Researcher: The target is glutathione-specific gamma-glutamylcyclotransferase from Obtectomera, possibly a single domain of it, and the binder is a 66-residue, three-helix minibinder.

Target sequence: MWVFGYGSLVWKVDFEYEYKLVGNIKGYLRRFYQHSIDHRGIPEKPGRVVTLVPSEDPNSTVWGIAYKIRAQDIDSVTKHLDFREKNGYSKKTVTFHPKDKNVEPFLLTLYVATKENESYAGAASIDAIAKQVINCIGPSGSNKEYVYNLANAMREIAPNVEDEHLFSLEAALRKLDTDFKSI

Starting binder: MTEEEIELFEIFERLYKLFPNALSGRARERIEREYERTKAAFERGDLDVEKVYKAMDYMIKGVILE

Predicted complex (target, then binder):
């Protein structure tokens, strides 16, 4: 079983796994269209984290990391992820394209937040998202830390890949951070 | 307790043990408290199914989904 990381799993993995592969999936876009009310924010001041949205361009890519779950852990992880499908996540099958050309593409399962998800935020401008994120903090840490770590990790695993949404948000946040501290 | 409730606790315990260091700070403290509370309830035969699902969801959301 493979899990595709496109958010915090790109830079933070603290569980044992058999293998990891850098690569991409097609037909999706990475967007900060999900609220975080219990990790990167709180219910009174929600944060924003990534989800995958369908792209009109079937060649659009999302780069990330696929992790092969240990055989003994598959049952527990799968049962809870399948529970999430009934509660605001959709189960999708996609082709994963490894960066390493010696590894053949393969099918993996994604779990993607739906509009019915209790934490669905939807689209907003980069400036609106940055203003929501800049001073938002949750039990897992600050929302801007999440964005900065994801952006840094993406430059490391896919240095020549554009993600205009992510890097525009990073730039907007770094400007707010500098302006706030400079005043 | 039903077989379903016993199985649910066993899944929760396996996930908790899989992710002990995957959460940090206050998030880790929260799930540790929920685990101890849930384990005590399980040993009494008084499992709160809804709380177990919420605790598992919190872990999976923080580690895998977000």
């Amino acid at each position: 079983m493979w899990v595709f990381g496109y958010g915090s799993l790109v830079w933070k993995v603290d569980f044992e796994y058999e293998y990891k592969l850098v690569g991409n999936i097609k037909g999706y876009l990475r967007r900060f269209y999900q609220h975080s009310i219990d990790h990167r924010g709180i219910p009174e001041k929600p944060g924003r984290v990534v989800t995958l949205v369908p792209s009109e361009d079937p060649n659009s890519t999302v780069w990330g990391i696929a992790y092969k779950i240990r055989a003994q852990d598959i049952d527990s992880v799968t049962k809870h992820l399948d529970f999430r499908e009934k509660n605001g996540y959709s189960k999708k099958t996609v082709t994963f394209h490894p960066k390493d050309k010696n590894v053949e593409p393969f099918l993996l399962t994604l779990y993607v937040a739906t509009k019915e998800n209790e934490s669905y935020a939807g689209a907003a401008s980069i400036d609106a998202i940055a203003k929501q994120v800049i001073n938002c903090i949750g039990p897992s840490g600050s929302n801007k830390e999440y964005v900065y770590n994801l952006a840094n990790a993406m430059r490391e695993i896919a240095p020549n890949v554009e993600d205009e949404h992510l890097f525009s948000l990073e730039a907007a946040l770094r400007k707010l951070d500098t302006d706030f501290k400079s005043i | 307790m039903t077989e379903e409730e016993i199985e649910l606790f066993e899944i929760f315990e396996r996930l908790y043990k899989l992710f002990p260091n995957a959460l940090s700070g206050r998030a880790r403290e929260r799930i540790e408290r929920e685990y101890e509370r849930t384990k005590a309830a399980f040993e009494r035969g008084d499992l709160d199914v809804e709380k177990v699902y919420k605790a598992m969801d919190y872990m999976i959301k923080g580690v895998i989904l977000e």

What is the site like?

Modeller: It includes a helical stretch of the target carrying V77, H80, L81, F83 and R84, and loops bearing F15, D38, H39 and P139. All structures and outcomes here are computed predictions, untested by experiment.

Researcher: Each trial mutates the parent sequence, meaning the best binder so far. Is R14G+S24P+M56A an upgrade over the start for binding?

Modeller: Yes, it's a predicted upgrade, and it becomes the parent sequence. In the binder's loop, P24 settles against target S140, which serine only brushed, and L23 gains target H39. A56 in helix 3 gives up most of methionine's contact with target H80, while position 14 in helix 1 stays marginal. Proline may steady the loop, but its effect isn't isolated.

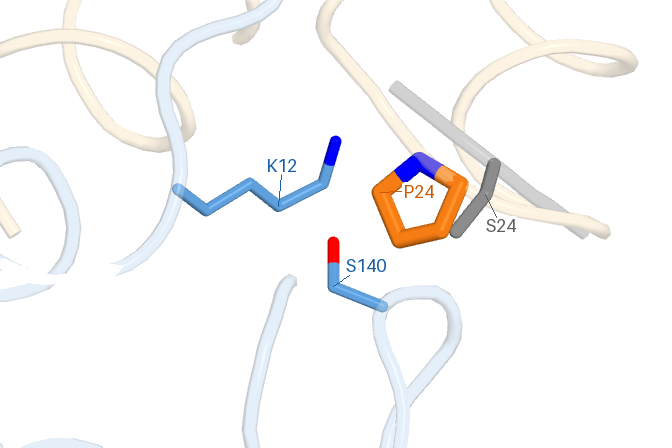
S24P with target K12 and S140, showing the old side chain in gray, the new in orange and target residues in blue. Dashes in these pictures mark polar contacts in a single prediction; some don't hold up in repeat predictions, and the text doesn't count them.

Researcher: Should I expect L15M+Y58R+V63T to leave binding intact, or change it?

Modeller: Expect a change, much for the worse, with no reliable pose. In the parent sequence, L15 lies against target S76, V77 and H80, Y58 hydrogen-bonds with target D38 and H39, and V63 touches target F15. Disturbing these could plausibly loosen several parts of the interface together.

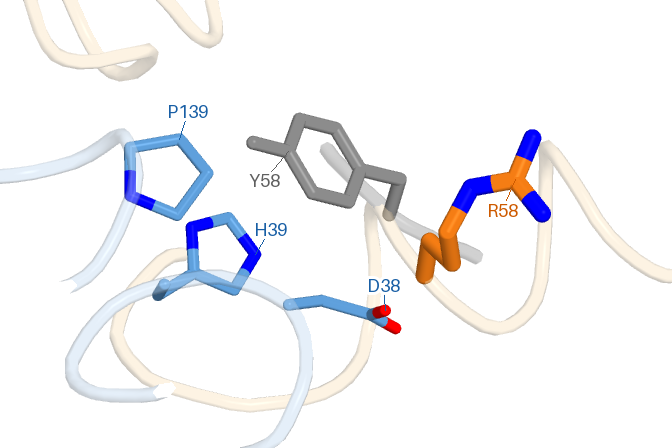
Y58R with target D38, H39 and P139.

Researcher: Does L18K+R30G+L65M cost us anything in binding?

Modeller: Yes, much predicted binding is lost, and the binder's placement becomes uncertain. Lysine puts a charge where L18 met target F15 and D73, and methionine replaces a leucine resting on target L81 and Y89. Binder R30 hardly reached the target, though glycine there may weaken helix 2.

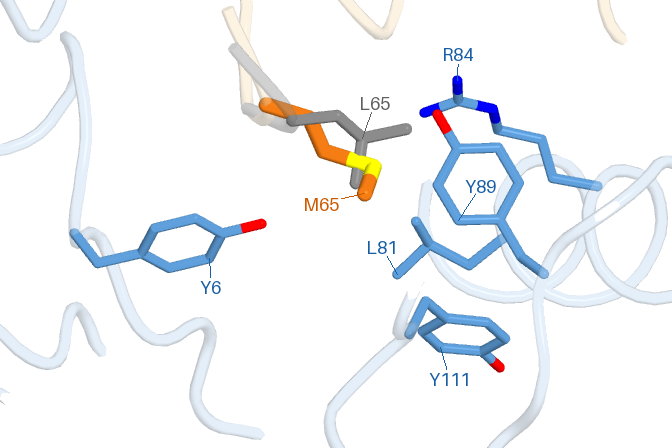
L65M with target L81, R84 and Y89.

Researcher: Is G14S+F19W+E66L an upgrade over the parent sequence?

Modeller: No, it's a steep predicted downgrade, without a dependable pose. The binder's terminal E66 hydrogen-bonded to target S36 and, through its backbone, to target S8 and Y146. Leucine cannot make the side-chain bond. Tryptophan may also fit target F15 less well than F19 did, while G14 had little contact to lose.

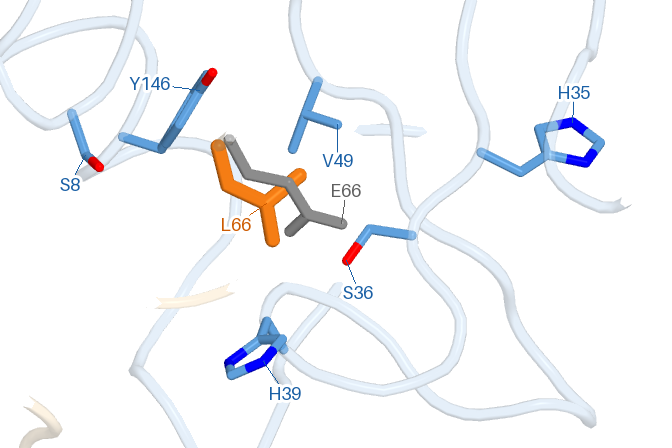
E66L with target S8, S36 and Y146.

Researcher: Should I expect I11T+I60F+L65F to preserve binding, or change it?

Modeller: Change it, for the better in the prediction, and these mutations carry forward. In helix 3, F60 reaches target V77 and L81 as well as the H80 that isoleucine touched. F65 keeps target L81 and trades Y89 for R84. In helix 1, T11 extends from target K79 to S76, H80 and F83. The rings probably fill this partly nonpolar surface better, though threonine may contribute too.

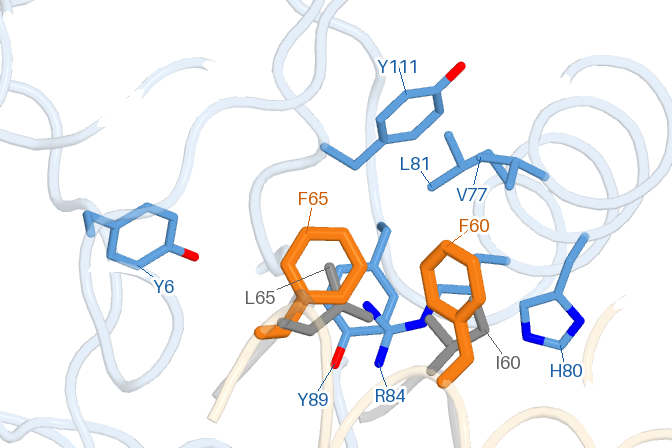
L65F and I60F with target V77, H80, L81 and R84.

Researcher: Does F19Y+R26Y+F60T cost any binding?

Modeller: Yes, the predicted loss is large, and no trustworthy pose emerges. Small, polar threonine is unlikely to cover target V77, H80 and L81 as F60 did. The tyrosines also alter residues that met target F15 and P139, so the cause is unresolved.

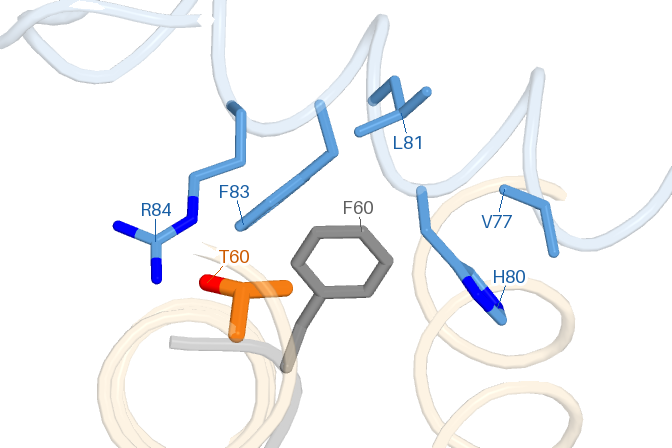
F60T with target V77, H80 and L81.

Researcher: Is T11Q+K61R+G62A+F65L an upgrade?

Modeller: No, it's a large computed downgrade. Q11 retains only target K79 from threonine's contacts, and L65 loses target L81. R61 preserves the salt bridge to target D38 but sits near the similarly charged target R84, while A62 leans on target H39. Thinner packing and repulsion could both matter.

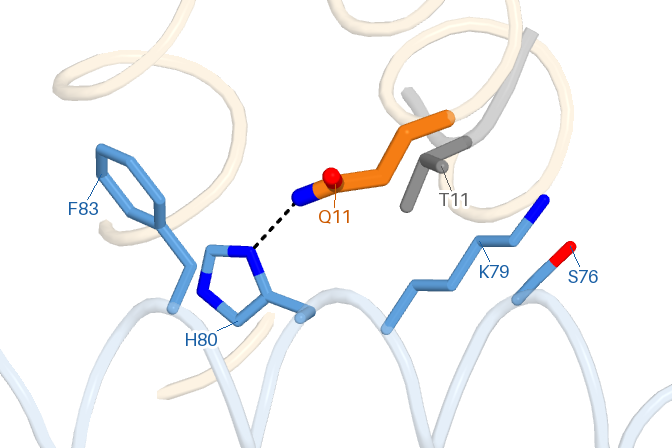
T11Q with target S76, K79, H80 and F83.

Researcher: Would L18G+A22L+K61I leave binding intact, or change it?

Modeller: It's predicted to change sharply for the worse, leaving the pose uncertain. Glycine removes the side chain that met target F15 and D73, and isoleucine cannot replace K61's salt bridge to target D38. L22 adds bulk where the binder's loop backbone bonded to target K12.

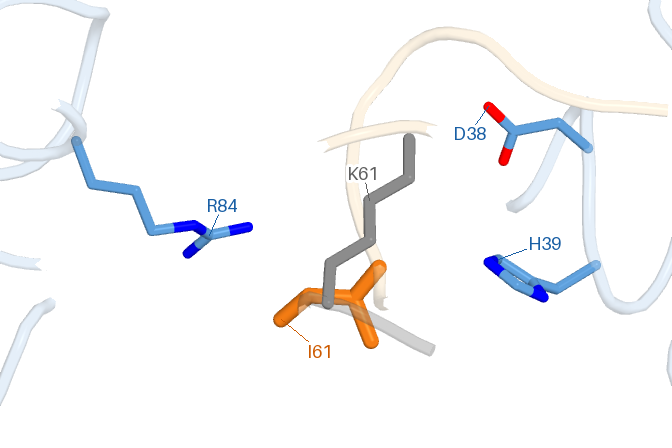
K61I, laid onto the earlier design's pose, with target D38, H39 and R84.

Researcher: Does F42Y+V52A cost us anything?

Modeller: No, it gains predicted binding and becomes the parent sequence. Neither position, in helices 2 and 3 respectively, touches the target steadily before or after, so the contacts don't explain the gain.

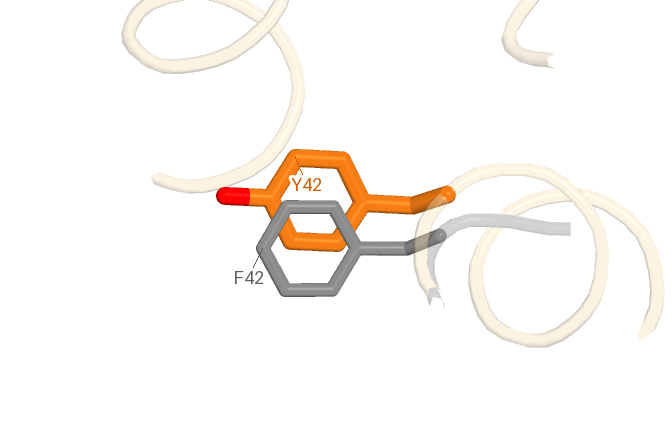
F42Y, with no target residue close enough to draw.

Researcher: Is E10K+R37E+Y53Q+I64L an upgrade over that sequence?

Modeller: Yes, it's a modelled upgrade, and it's kept. In helix 3, Q53 holds target F83 but gives up tyrosine's contacts with H80, R84 and N87. Meanwhile binder D57 gains target F83, and F65 gains target Y89 and Y111. L64 touches target L9 and F15 as isoleucine did, and positions 10 and 37 make little or no contact. Helix 3 may be seating better, but no single mutation earns the credit.

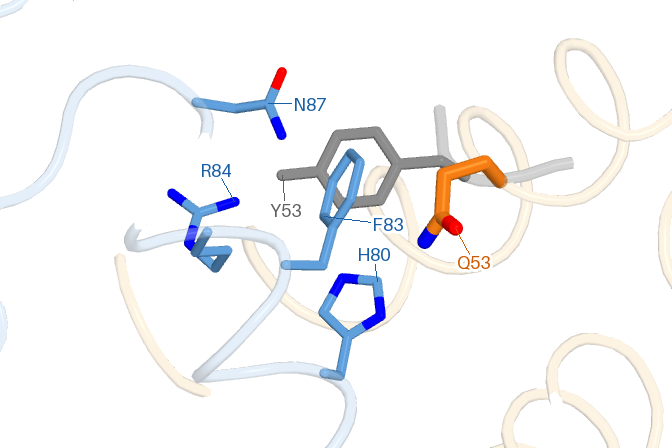
Y53Q with target H80, F83, R84 and N87.

Researcher: Should I expect L15V+L64R+F65L+E66S to leave binding intact?

Modeller: No, expect it to worsen greatly, with a shifted pose. V15 loses target V77 and H80. R64 leaves target L9 and F15 for H39, near the positive charge of target R84. L65 moves from phenylalanine's pocket to target V3, F15 and H80, and S66 swaps glutamate's hydrogen bonds for backbone bonds to target Y6 and G7. The binder's tail seems to lose its original anchorage.

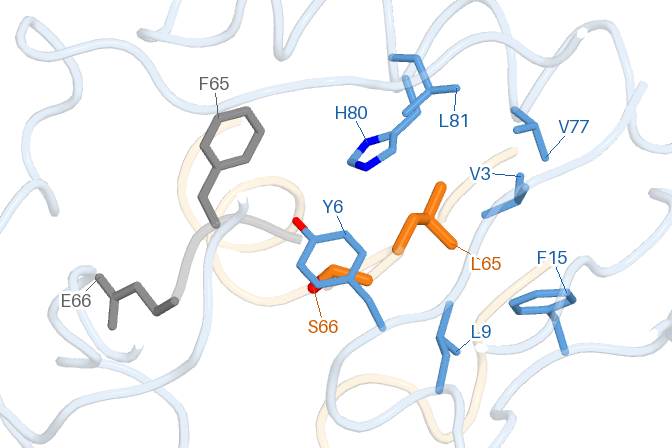
E66S and F65L, with the old binder laid onto the new pose, beside target V3, Y6, F15 and H80.

Researcher: Does G14R+R26K+Q53R+F65L cost us binding?

Modeller: Yes, a great deal in the prediction, although R14 gains a salt bridge to target D75. K26 and R53 still meet target P139 and F83 respectively, but L65 keeps only target R84, losing L81, Y89 and Y111. That makes the missing ring a likely contributor.

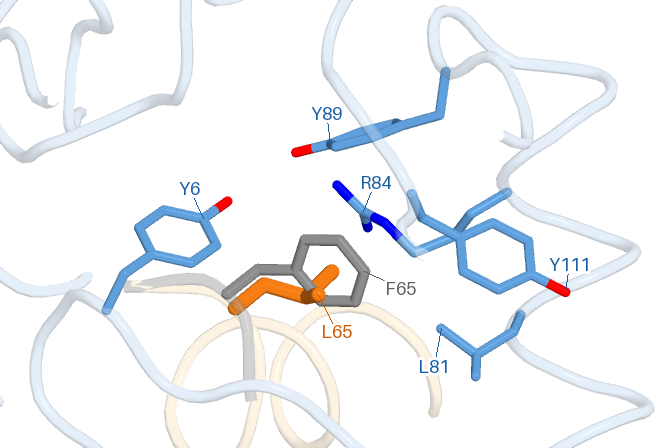
F65L with target L81, R84, Y89 and Y111.

Researcher: Is A22P+R30K+V63R an upgrade for binding?

Modeller: No, it's a major predicted downgrade. Proline, which has no backbone NH, loses alanine's hydrogen bond to target K12. R63 leaves target F15 for a salt bridge with D14, and K30 loses a faint contact with target D38. The new charge pair apparently cannot offset the losses.

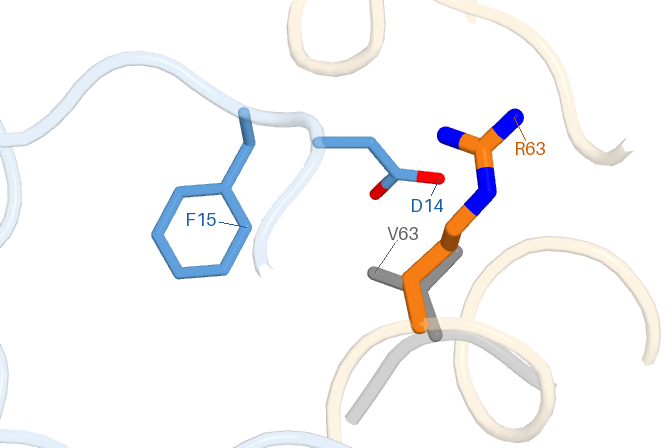
V63R with target D14 and F15.

Researcher: Should I expect E5Q+P20G+R26A to leave binding as it is, or change it?

Modeller: Expect a change for the better, giving a new parent sequence. A26 in helix 2 touches target P139 as arginine did, so a long side chain seems unnecessary there. Binder positions 5 and 20 still make no steady contact. P24 gains target K12 while L64 loses target L9. Glycine may let the loop adjust, but the contacts offer no clear explanation.

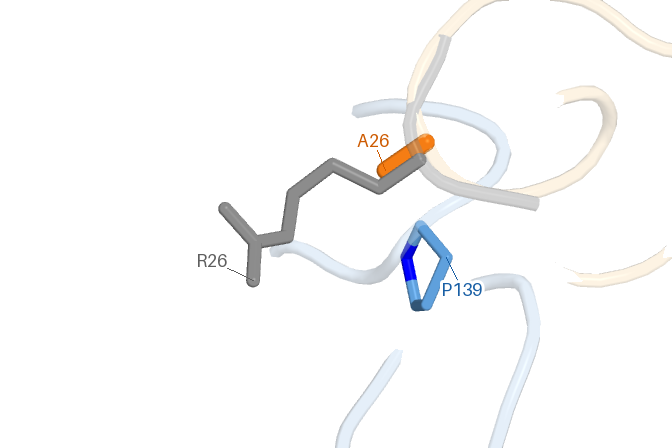
R26A with target P139.

Researcher: Does L15G+L18A+Q53N+G62L cost anything?

Modeller: Yes, predicted binding drops heavily. G15 loses leucine's contacts with target V77 and H80, and A18 loses target F15, probably undermining helix 1's hydrophobic face. N53 keeps target F83. L62 presses on target H39, which glycine only grazed, while binder Y58 loses its backbone bond to that histidine.

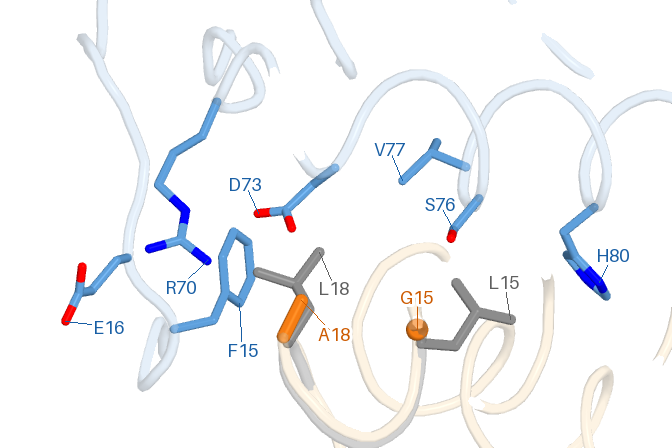
L18A and L15G with target F15, D73, S76, V77 and H80.

Researcher: Is A22M+L23F+L64E an upgrade over the parent sequence?

Modeller: No, it's a large predicted downgrade despite new contacts. M22 adds target F15, F23 sits more firmly on target H39, and E64 leaves target F15 to hydrogen-bond with S8 and Y146. Binder D57 also loses its salt bridge to target R84. Taking glutamate out of water may cost more than its bonds repay.

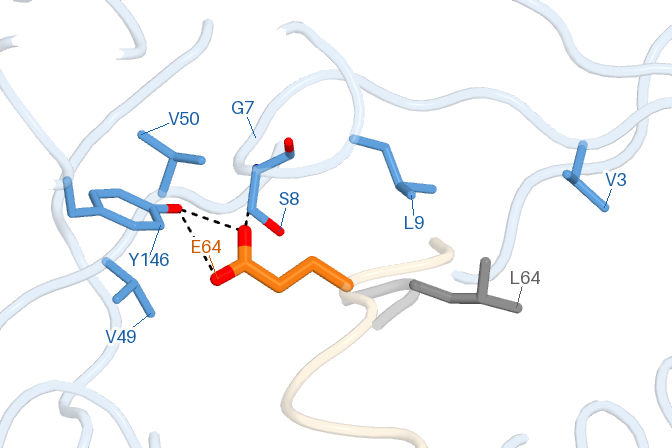
L64E with target S8, L9 and Y146.

Researcher: Which design is best overall?

Modeller: The one combining R14G+S24P+M56A, I11T+I60F+L65F, F42Y+V52A, E10K+R37E+Y53Q+I64L and E5Q+P20G+R26A. It is predicted to bind far better than the start, with a confidently modelled interface.

Final binder: MTEEQIELFKTFEGLYKLFGNALPGAARERIEREYEETKAAYERGDLDVEKAQKAADYMFKGVLFE

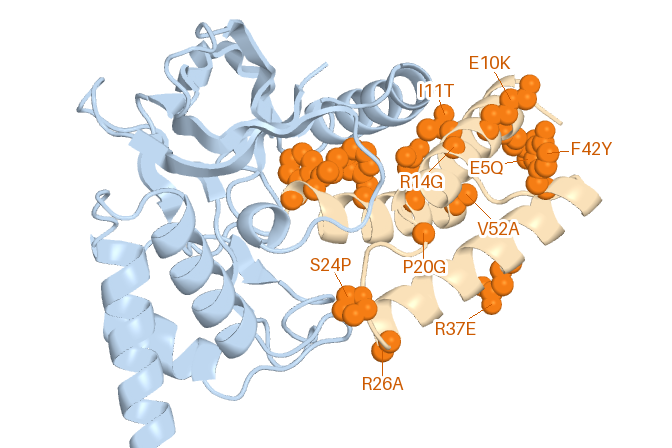
The final complex, with the target pale blue, the binder pale orange and side chains that differ from the start as orange spheres.

Researcher: What does this target want from a binder?

Modeller: The mutations come in groups, so individual preferences are inferences. The predictions favor aromatic rings at binder positions 60 and 65, covering target V77, H80, L81, Y89 and Y111. They favor leucine at 15 against the target helix, and hydrophobic side chains at 18, 19, 63 and 64 around target F15. The favored designs also keep polar anchors: binder D57 to target R84, Y58 and K61 to target D38, E66 to target S36, and backbone bonds from A22 and A27 to target K12 and P139.

They disfavor shrinking binder L15, L18, F60 or F65, putting charges at 18, 63 or 64, and enlarging A22 or G62. A new salt bridge or hydrogen bond doesn't rescue predicted binding in the variants that give up that central hydrophobic packing.